Engineer: The target is Biotin/lipoyl attachment domain-containing protein.

Target sequence: MSPDDDRVAVDTGDVWPEDTDEDEGVVVNWFLREGADVEAGDDLCEFQVEKVSVDVPAPTDGTIDEIVLEEDDEFERGAVLAWIEPE

Starting minibinder sequence: SLLNYNFGGNLAELEEEELFRLLQRVFGNYISDDFARLIAEMVKDDPKYAADVARIMREAVRDRDAFAGVQDLVRLYKRYMREKRARRARQ

The two are predicted to dock like this:
């Protein structure tokens, strides 16, 4: 049994700007630290695509287990930004 | 000490470092260090936000709910950044 089976990915799939053909974003700010408790819908971080800033909500209640992409990191659409250990 | 901070005072009168450390004290289990620094810088750049930050801190301490407090700070910071970007665009 893998301990990683229970983690939930934080990604940008539901919040990616619809009016752009750009496929790359940059992480602008993380508001919370690894180990912070979160509830579904809480803003975790902000990323930017071209001139549009978008908030990324927590997909579930839990704890931020790992931040994969940090501030100033560039990423392609679909990348995992962080892992949440669900409650 | 930071534990005895009088939330009736104006946070804009604190030095930036003092405000940063107070934010870490109130929200440290949740707020990232970099975001706490951004909030402190926000208050020094635009002191009108001091009252809102003070209220958020008081509510977080009173209600023992740092969790909700950080989300209120995020909302406030987004408003500040929209205003700041708009000022730069006009200049």
């Amino acid at each position: 049994m893998s301990p990683d089976d229970d983690r939930v990915a934080v990604d940008t799939g539901d919040v990616w700007p619809e009016d752009t053909d750009e496929d790359e974003g940059v992480v602008v700010n993380w508001f919370l630290r690894e180990g912070a408790d979160v509830e579904a819908g809480d803003d975790l971080c902000e990323f930017q695509v071209e001139k549009v800033s978008v908030d990324v909500p927590a997909p579930t209640d839990g704890t931020i287990d790992e931040i994969v992409l940090e501030e100033d990191d560039e990423f392609e659409r679909g990348a995992v930004l962080a892992w949440i250990e669900p409650e | 000490s930071l534990l005895n901070y009088n939330f009736g005072g104006n946070l804009a009168e604190l030095e930036e470092e003092e405000l940063f450390r107070l934010l870490q004290r109130v929200f440290g289990n949740y707020i990232s260090d970099d975001f706490a620094r951004l909030i402190a810088e926000m208050v020094k750049d635009d002191p009108k936000y001091a009252a809102d930050v003070a209220r958020i801190m008081r509510e977080a301490v009173r209600d023992r709910d740092a969790f909700a407090g950080v989300q209120d700070l995020v909302r406030l910071y987004k408003r500040y950044m929209r205003e700041k970007r708009a000022r730069r665009a006009r200049q």

Analyst: All structures and effects here are computational predictions, with no experiment to confirm them.

Engineer: The first variant is Tyr30Gln, in a binder loop. The tyrosine rests against the target's Ala36 and Asp37, and its backbone hydrogen-bonds to that of Arg33. What does glutamine do?

Analyst: It comes out far ahead in the prediction and is carried forward. Gln30 keeps the contacts with target Arg33 and Ala36 and adds a hydrogen bond to the backbone of Asp37. A flexible amide probably suits this exposed stretch of strand better than a ring does.

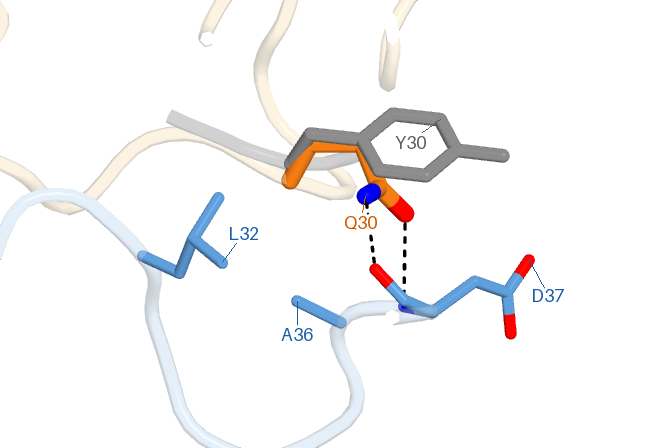
Binder replacement Tyr30Gln is shown with the old side chain gray, the new one orange, and target Leu32, Ala36 and Asp37 blue. Throughout, dashed lines are the polar contacts of just the one model drawn; some don't hold up in repeat predictions, and the text doesn't count them.

Engineer: What about Gln30Met, replacing the amide that bonds to the target's Asp37 backbone?

Analyst: That is expected to hurt, so glutamine stays. Methionine retains the contacts with target Arg33 and Ala36 but loses the bond to Asp37. Since the side chains are similar in length, hydrogen bonding is the likely difference.

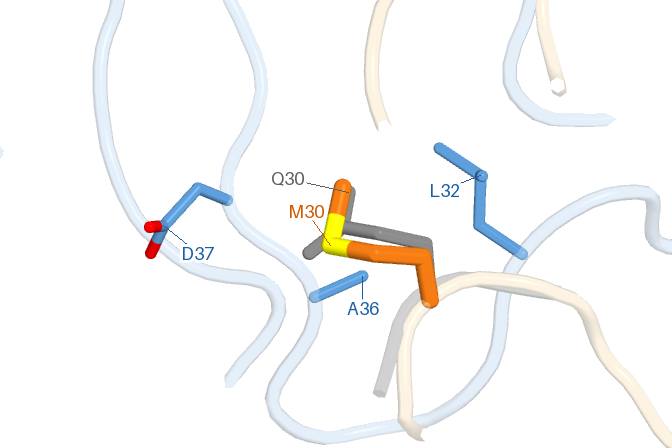
Gln30Met is shown with target Leu32, Ala36 and Asp37.

Engineer: In the binder's second helix, Phe35 lies against target Phe31. How does Phe35Tyr fare?

Analyst: It underperforms in silico. Tyrosine still meets target Phe31, so the contacts don't explain the result. Possibly the added hydroxyl is partly buried without a partner.

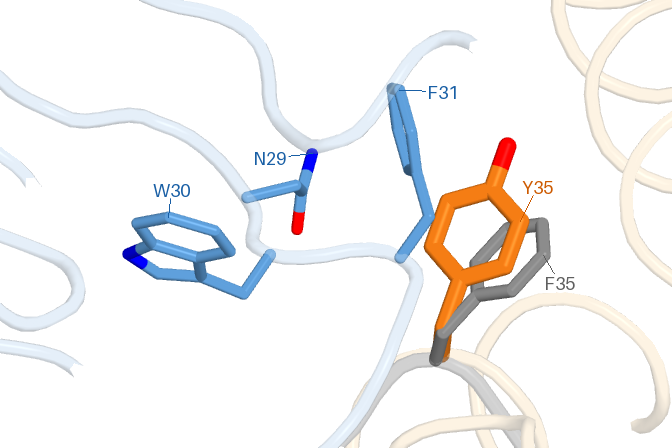
Phe35Tyr appears beside target Asn29, Trp30 and Phe31.

Engineer: Val74, in the binder's fourth helix, also touches target Phe31. What happens with Val74Tyr?

Analyst: It is predicted to be severely damaging. The binder can no longer be placed reliably on the target, so its contacts are unknown. The ring may be too large for the space that valine fills.

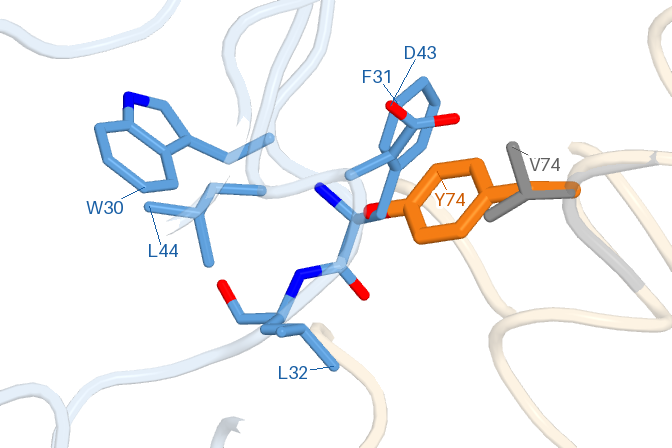
Val74Tyr is overlaid on the earlier design's pose, with target Trp30, Phe31, Leu32, Asp43 and Leu44.

Engineer: Back in the binder's second helix, Leu38 only grazes target Asn29. And Leu38Lys?

Analyst: This variant outperforms the best design so far in silico and takes its place. Lysine hydrogen-bonds to the target's Asn29 and Val28 backbone, and forms a salt bridge with its Glu71. A long side chain with a positive tip appears to use polar partners that leucine cannot.

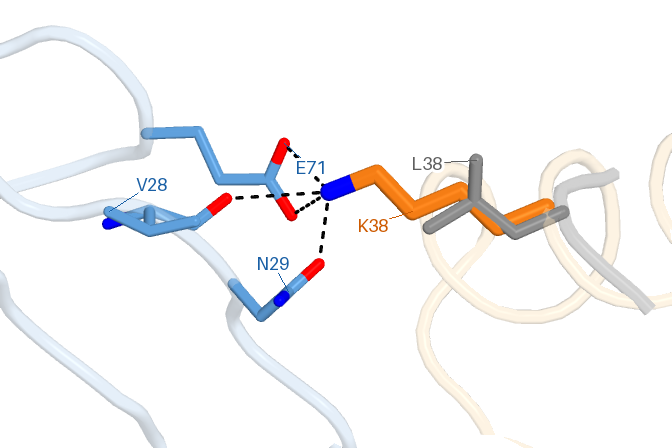
Leu38Lys is shown with target Val28, Asn29 and Glu71.

Engineer: Asp33, in the same binder helix, has no consistent contact with the target in this design. What does Asp33Trp give?

Analyst: It comes out behind in the prediction. Tryptophan leans on target Arg33, but the backbone hydrogen bond between that arginine and binder Gln30 disappears. The bulky ring may gain its contact at the cost of disturbing the neighboring loop.

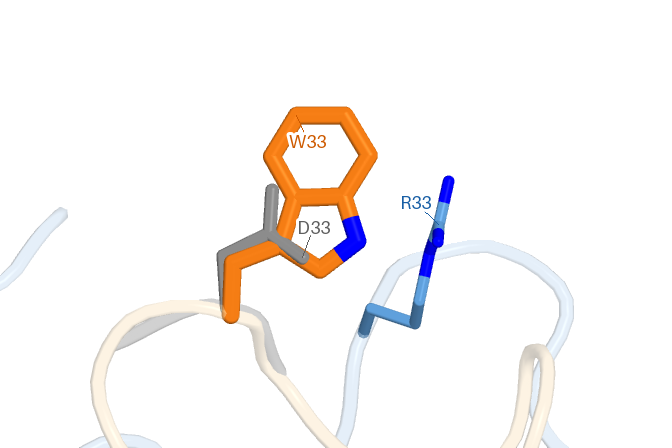
Asp33Trp appears beside target Arg33.

Engineer: Binder Lys38 now reaches the target's Val28, Asn29 and Glu71. How does Lys38Thr compare?

Analyst: Threonine is expected to hurt, and lysine is kept. The hydrogen bonds and salt bridge vanish, leaving a faint touch on target Asn29. Although polar, threonine is uncharged and probably too short to span the gap.

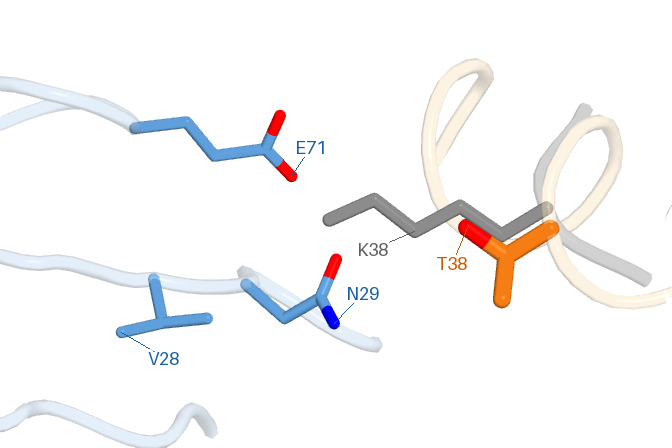
Lys38Thr is drawn with target Val28, Asn29 and Glu71.

Engineer: Phe67, in the binder's fourth helix, lies across the target's Asp37, Val38, Glu39 and Asp42. What about Phe67Arg?

Analyst: That is predicted to be highly advantageous, and it joins Gln30 and Lys38 in the best design so far. Arginine still lies along target Asp37, Val38 and Glu39, and makes salt bridges with Glu39 and Asp42. Binder Val74 also gains contact with target Asp43. The likely reason is that arginine covers much the same surface as the ring while complementing the patch's negative charge.

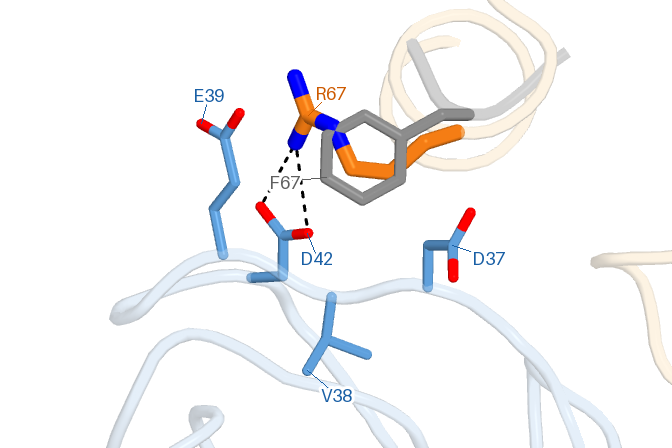
Phe67Arg is shown with target Asp37, Val38, Glu39 and Asp42.

Engineer: A turn along that helix, binder Gln71 touches target Asp42 and Asp43 and hydrogen-bonds to the latter's backbone. What follows from Gln71Tyr?

Analyst: The variant underperforms in silico. Tyrosine touches only Asp42 on the target, and binder Val74 loses its contact with target Asp43 too. As at binder position 30, an amide bonded to the target's backbone seems worth more than an aromatic ring.

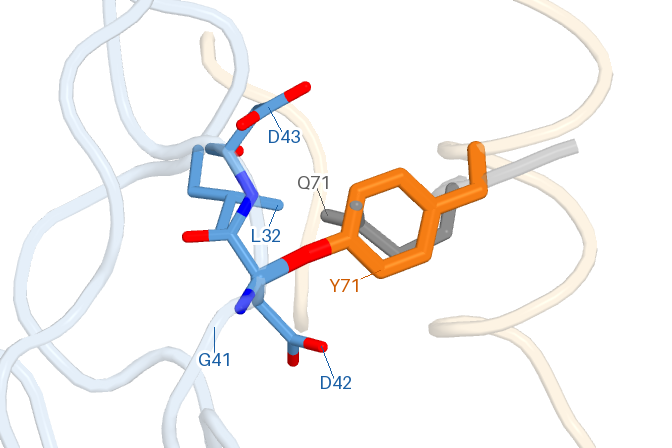
Gln71Tyr appears with target Leu32, Gly41, Asp42 and Asp43.

Engineer: In the binder loop, the backbone of Gly28 hydrogen-bonds to target Arg33. How does Gly28Asn do?

Analyst: It is predicted to be tolerated, with no real gain, so glycine stays. Asparagine makes no lasting contact with the target, which suggests that the glycine's bond contributes little.

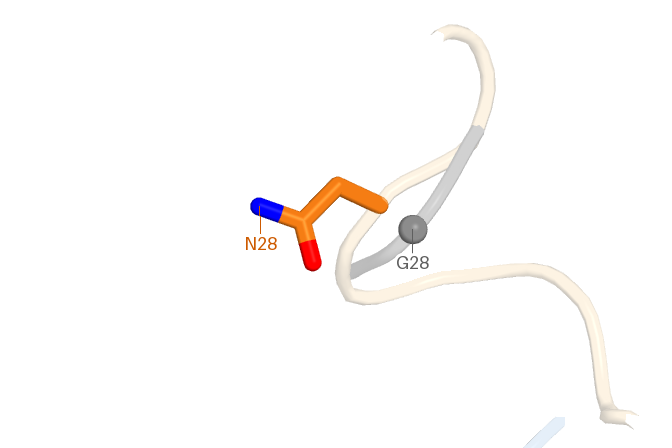
Gly28Asn is shown with no target residue near enough to draw.

Engineer: Val70, in the binder's fourth helix, sits against target Leu32. And Val70Trp?

Analyst: The prediction puts it behind. Tryptophan keeps the contact with target Leu32 and reaches Asp42, where binder Gln71 trades its close packing for a hydrogen bond. Meanwhile, binder Arg67 loses contact with target Asp37 and Val38. The large ring probably crowds neighbors that are already well placed.

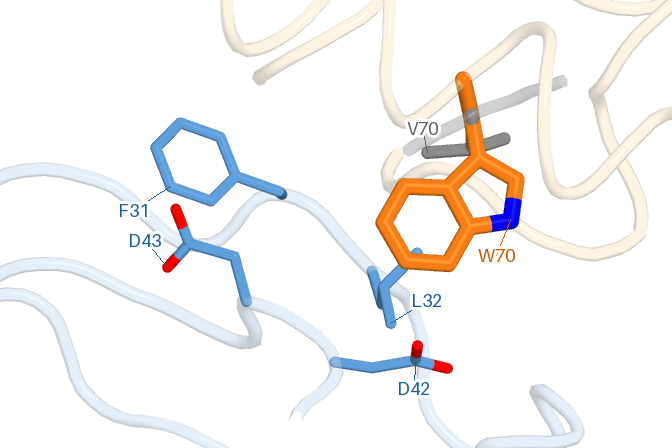
Val70Trp is drawn with target Phe31, Leu32, Asp42 and Asp43.

Engineer: The binder's loop residue Ile31 just brushes the target's Phe31, Leu32 and Arg33. What does Ile31Trp do?

Analyst: It comes out about level in the prediction and is not adopted. The tryptophan's backbone hydrogen-bonds to target Arg33, while binder Ser32 loses contact with target Leu32, and binder Lys38 loses its bond to target Val28. These shifts may offset each other, or each may matter little.

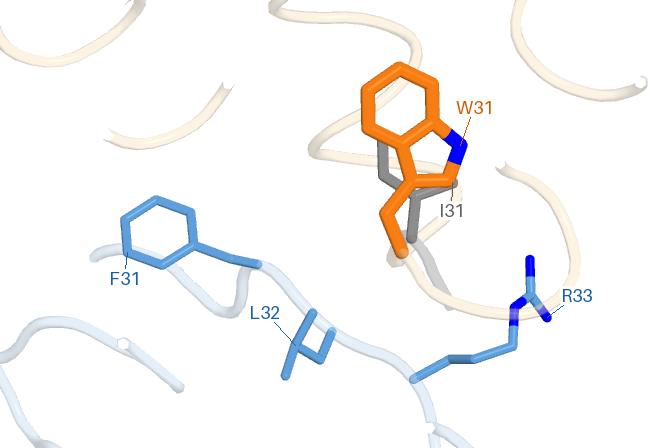
Ile31Trp is shown with target Phe31, Leu32 and Arg33.

Engineer: Next door, binder Ser32 hydrogen-bonds to the backbone of target Trp30, pairs backbone to backbone with Phe31 and touches Leu32. What about Ser32Met?

Analyst: Methionine is predicted to be tolerated, though serine stays. The backbone pairing with target Phe31 survives, and the new residue lies along the target from Trp30 to Arg33. That broader contact may make up for losing the bond to Trp30 and the contact between binder Asp34 and target Glu71.

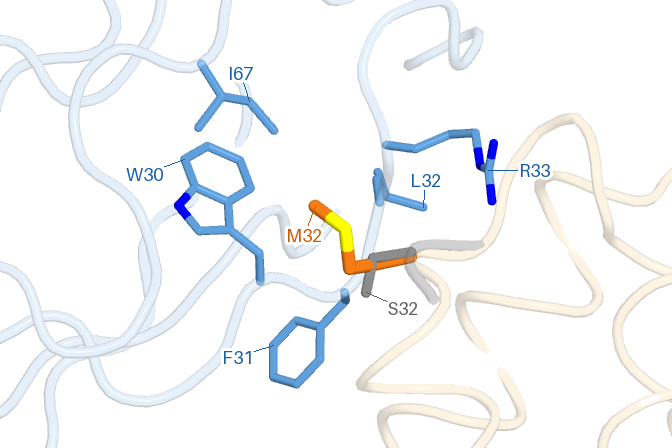
Ser32Met appears with target Trp30, Phe31, Leu32, Arg33 and Ile67.

Engineer: How does Lys38His fare, given the lysine's hydrogen bonds to target Val28 and Asn29 and its salt bridge with Glu71?

Analyst: It performs about equally in silico, so lysine remains. Histidine keeps only the hydrogen bond to target Asn29. Leucine and threonine both lack that bond and trail lysine, so reaching Asn29 may matter more than the salt bridge.

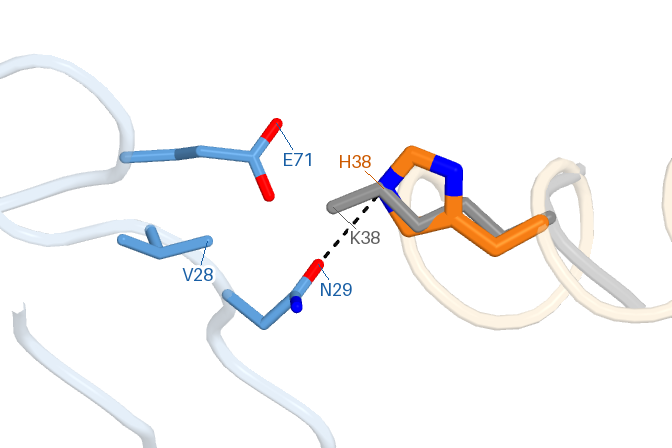
Lys38His is drawn with target Val28, Asn29 and Glu71.

Engineer: Returning to the binder serine that meets target Trp30, Phe31 and Leu32, what does Ser32Asp change?

Analyst: It is expected neither to help nor to hurt, and is not kept. Aspartate touches the same residues and preserves the backbone pairing with target Phe31, though not the bond to Trp30. Binder Asp34 loses contact with target Glu71, and binder Lys38 its bond to target Val28. Together with the methionine result, this suggests that the backbone matters most here.

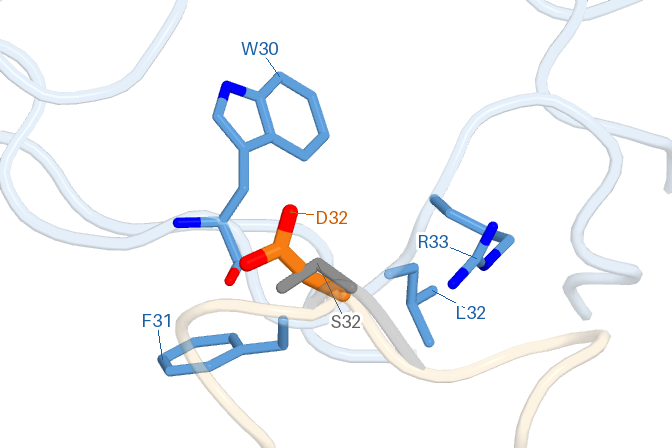
Ser32Asp is shown with target Trp30, Phe31, Leu32 and Arg33.

Engineer: Asp34, in the binder's second helix, touches target Glu71, placing like charges close together. What happens with Asp34Arg?

Analyst: The prediction has it roughly even, so aspartate stays. Arginine forms salt bridges with target Glu71 and Asp72, and binder Lys38 settles against target Asn29. Those contacts look favorable and don't explain the lack of gain, although salt bridges exposed to water often contribute little.

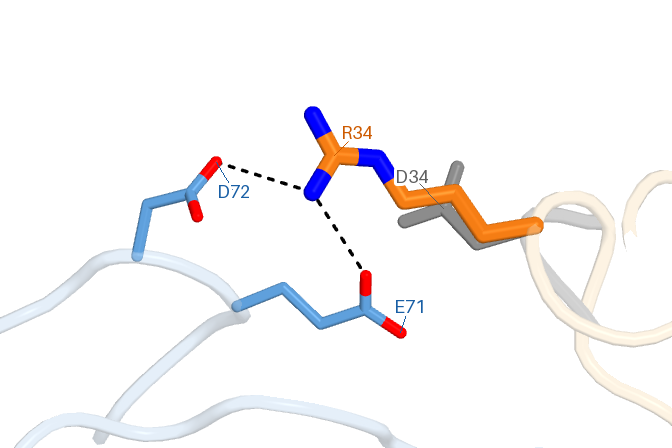
Asp34Arg appears beside target Glu71 and Asp72.

Engineer: Binder Arg67 runs along target Asp37, Val38 and Glu39, with salt bridges to Glu39 and Asp42. How does Arg67Tyr compare?

Analyst: It is expected to hurt badly, so arginine is retained. Tyrosine covers the same target residues and hydrogen-bonds to Asp42, but the salt bridges go, as does the contact of binder Val74 with target Asp43. With both phenylalanine and tyrosine far behind arginine, positive charge is the likely requirement.

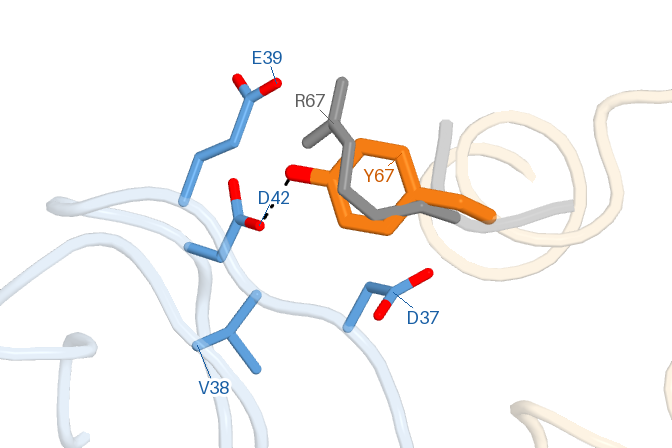
Arg67Tyr is drawn with target Asp37, Val38, Glu39 and Asp42.

Engineer: In the best design so far, binder Asp33 forms a salt bridge with target Arg33. What about Asp33Gly?

Analyst: That replacement is predicted to be tolerated, and is not carried forward. Glycine has no persistent contact with the target, so the bridge seems dispensable. This also suggests that tryptophan's trouble here comes from its bulk rather than the lost charge.

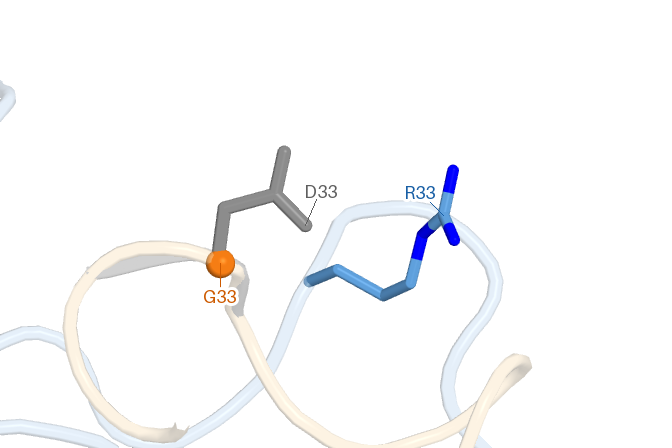
Asp33Gly is shown beside target Arg33.

Engineer: Which design is best overall?

Analyst: The one combining Tyr30Gln, Leu38Lys and Phe67Arg. It comes out far ahead of the start in the prediction, with a confidently modelled interface.

Its sequence is: SLLNYNFGGNLAELEEEELFRLLQRVFGNQISDDFARKIAEMVKDDPKYAADVARIMREAVRDRDARAGVQDLVRLYKRYMREKRARRARQ

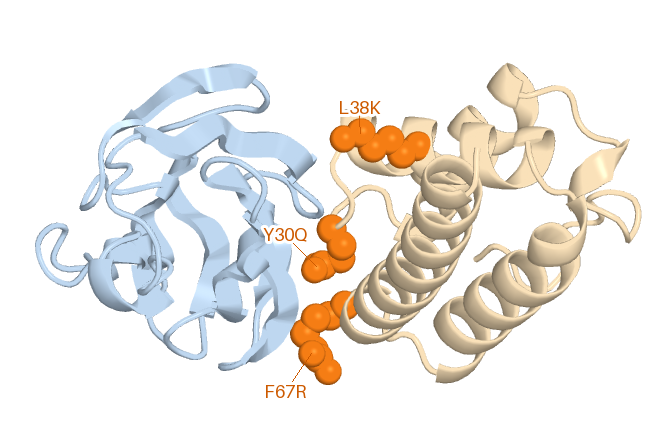
The whole final complex is shown with the target pale blue, the binder pale orange, and side chains that differ from the start as orange spheres.

Engineer: So what does this target want from a binder?

Analyst: The predictions most strongly favor arginine at binder position 67, facing the target's acidic Glu39 and Asp42, and glutamine at 30, bonding to the target's Asp37 backbone. They also favor lysine or histidine at 38, able to hydrogen-bond to target Asn29, and glutamine at 71, reaching the target's Asp43 backbone. Against the target's hydrophobic Phe31 and Leu32, they favor keeping the binder's nonpolar Phe35, Val70 and Val74.

Binder positions 28, 31, 32 and 34 accept the replacements tried, though every variant at 32 keeps its backbone pairing with target Phe31. Position 33 can do without its side chain.

The predictions disfavor tyrosine or methionine at binder position 30, leucine or threonine at 38, tryptophan at 33 or 70, and tyrosine at 35 or 71. Aromatic rings at 67 and tyrosine at 74 look especially costly. Overall, they favor polar side chains that reach a specific partner, with no added bulk where the hydrophobic surfaces already meet.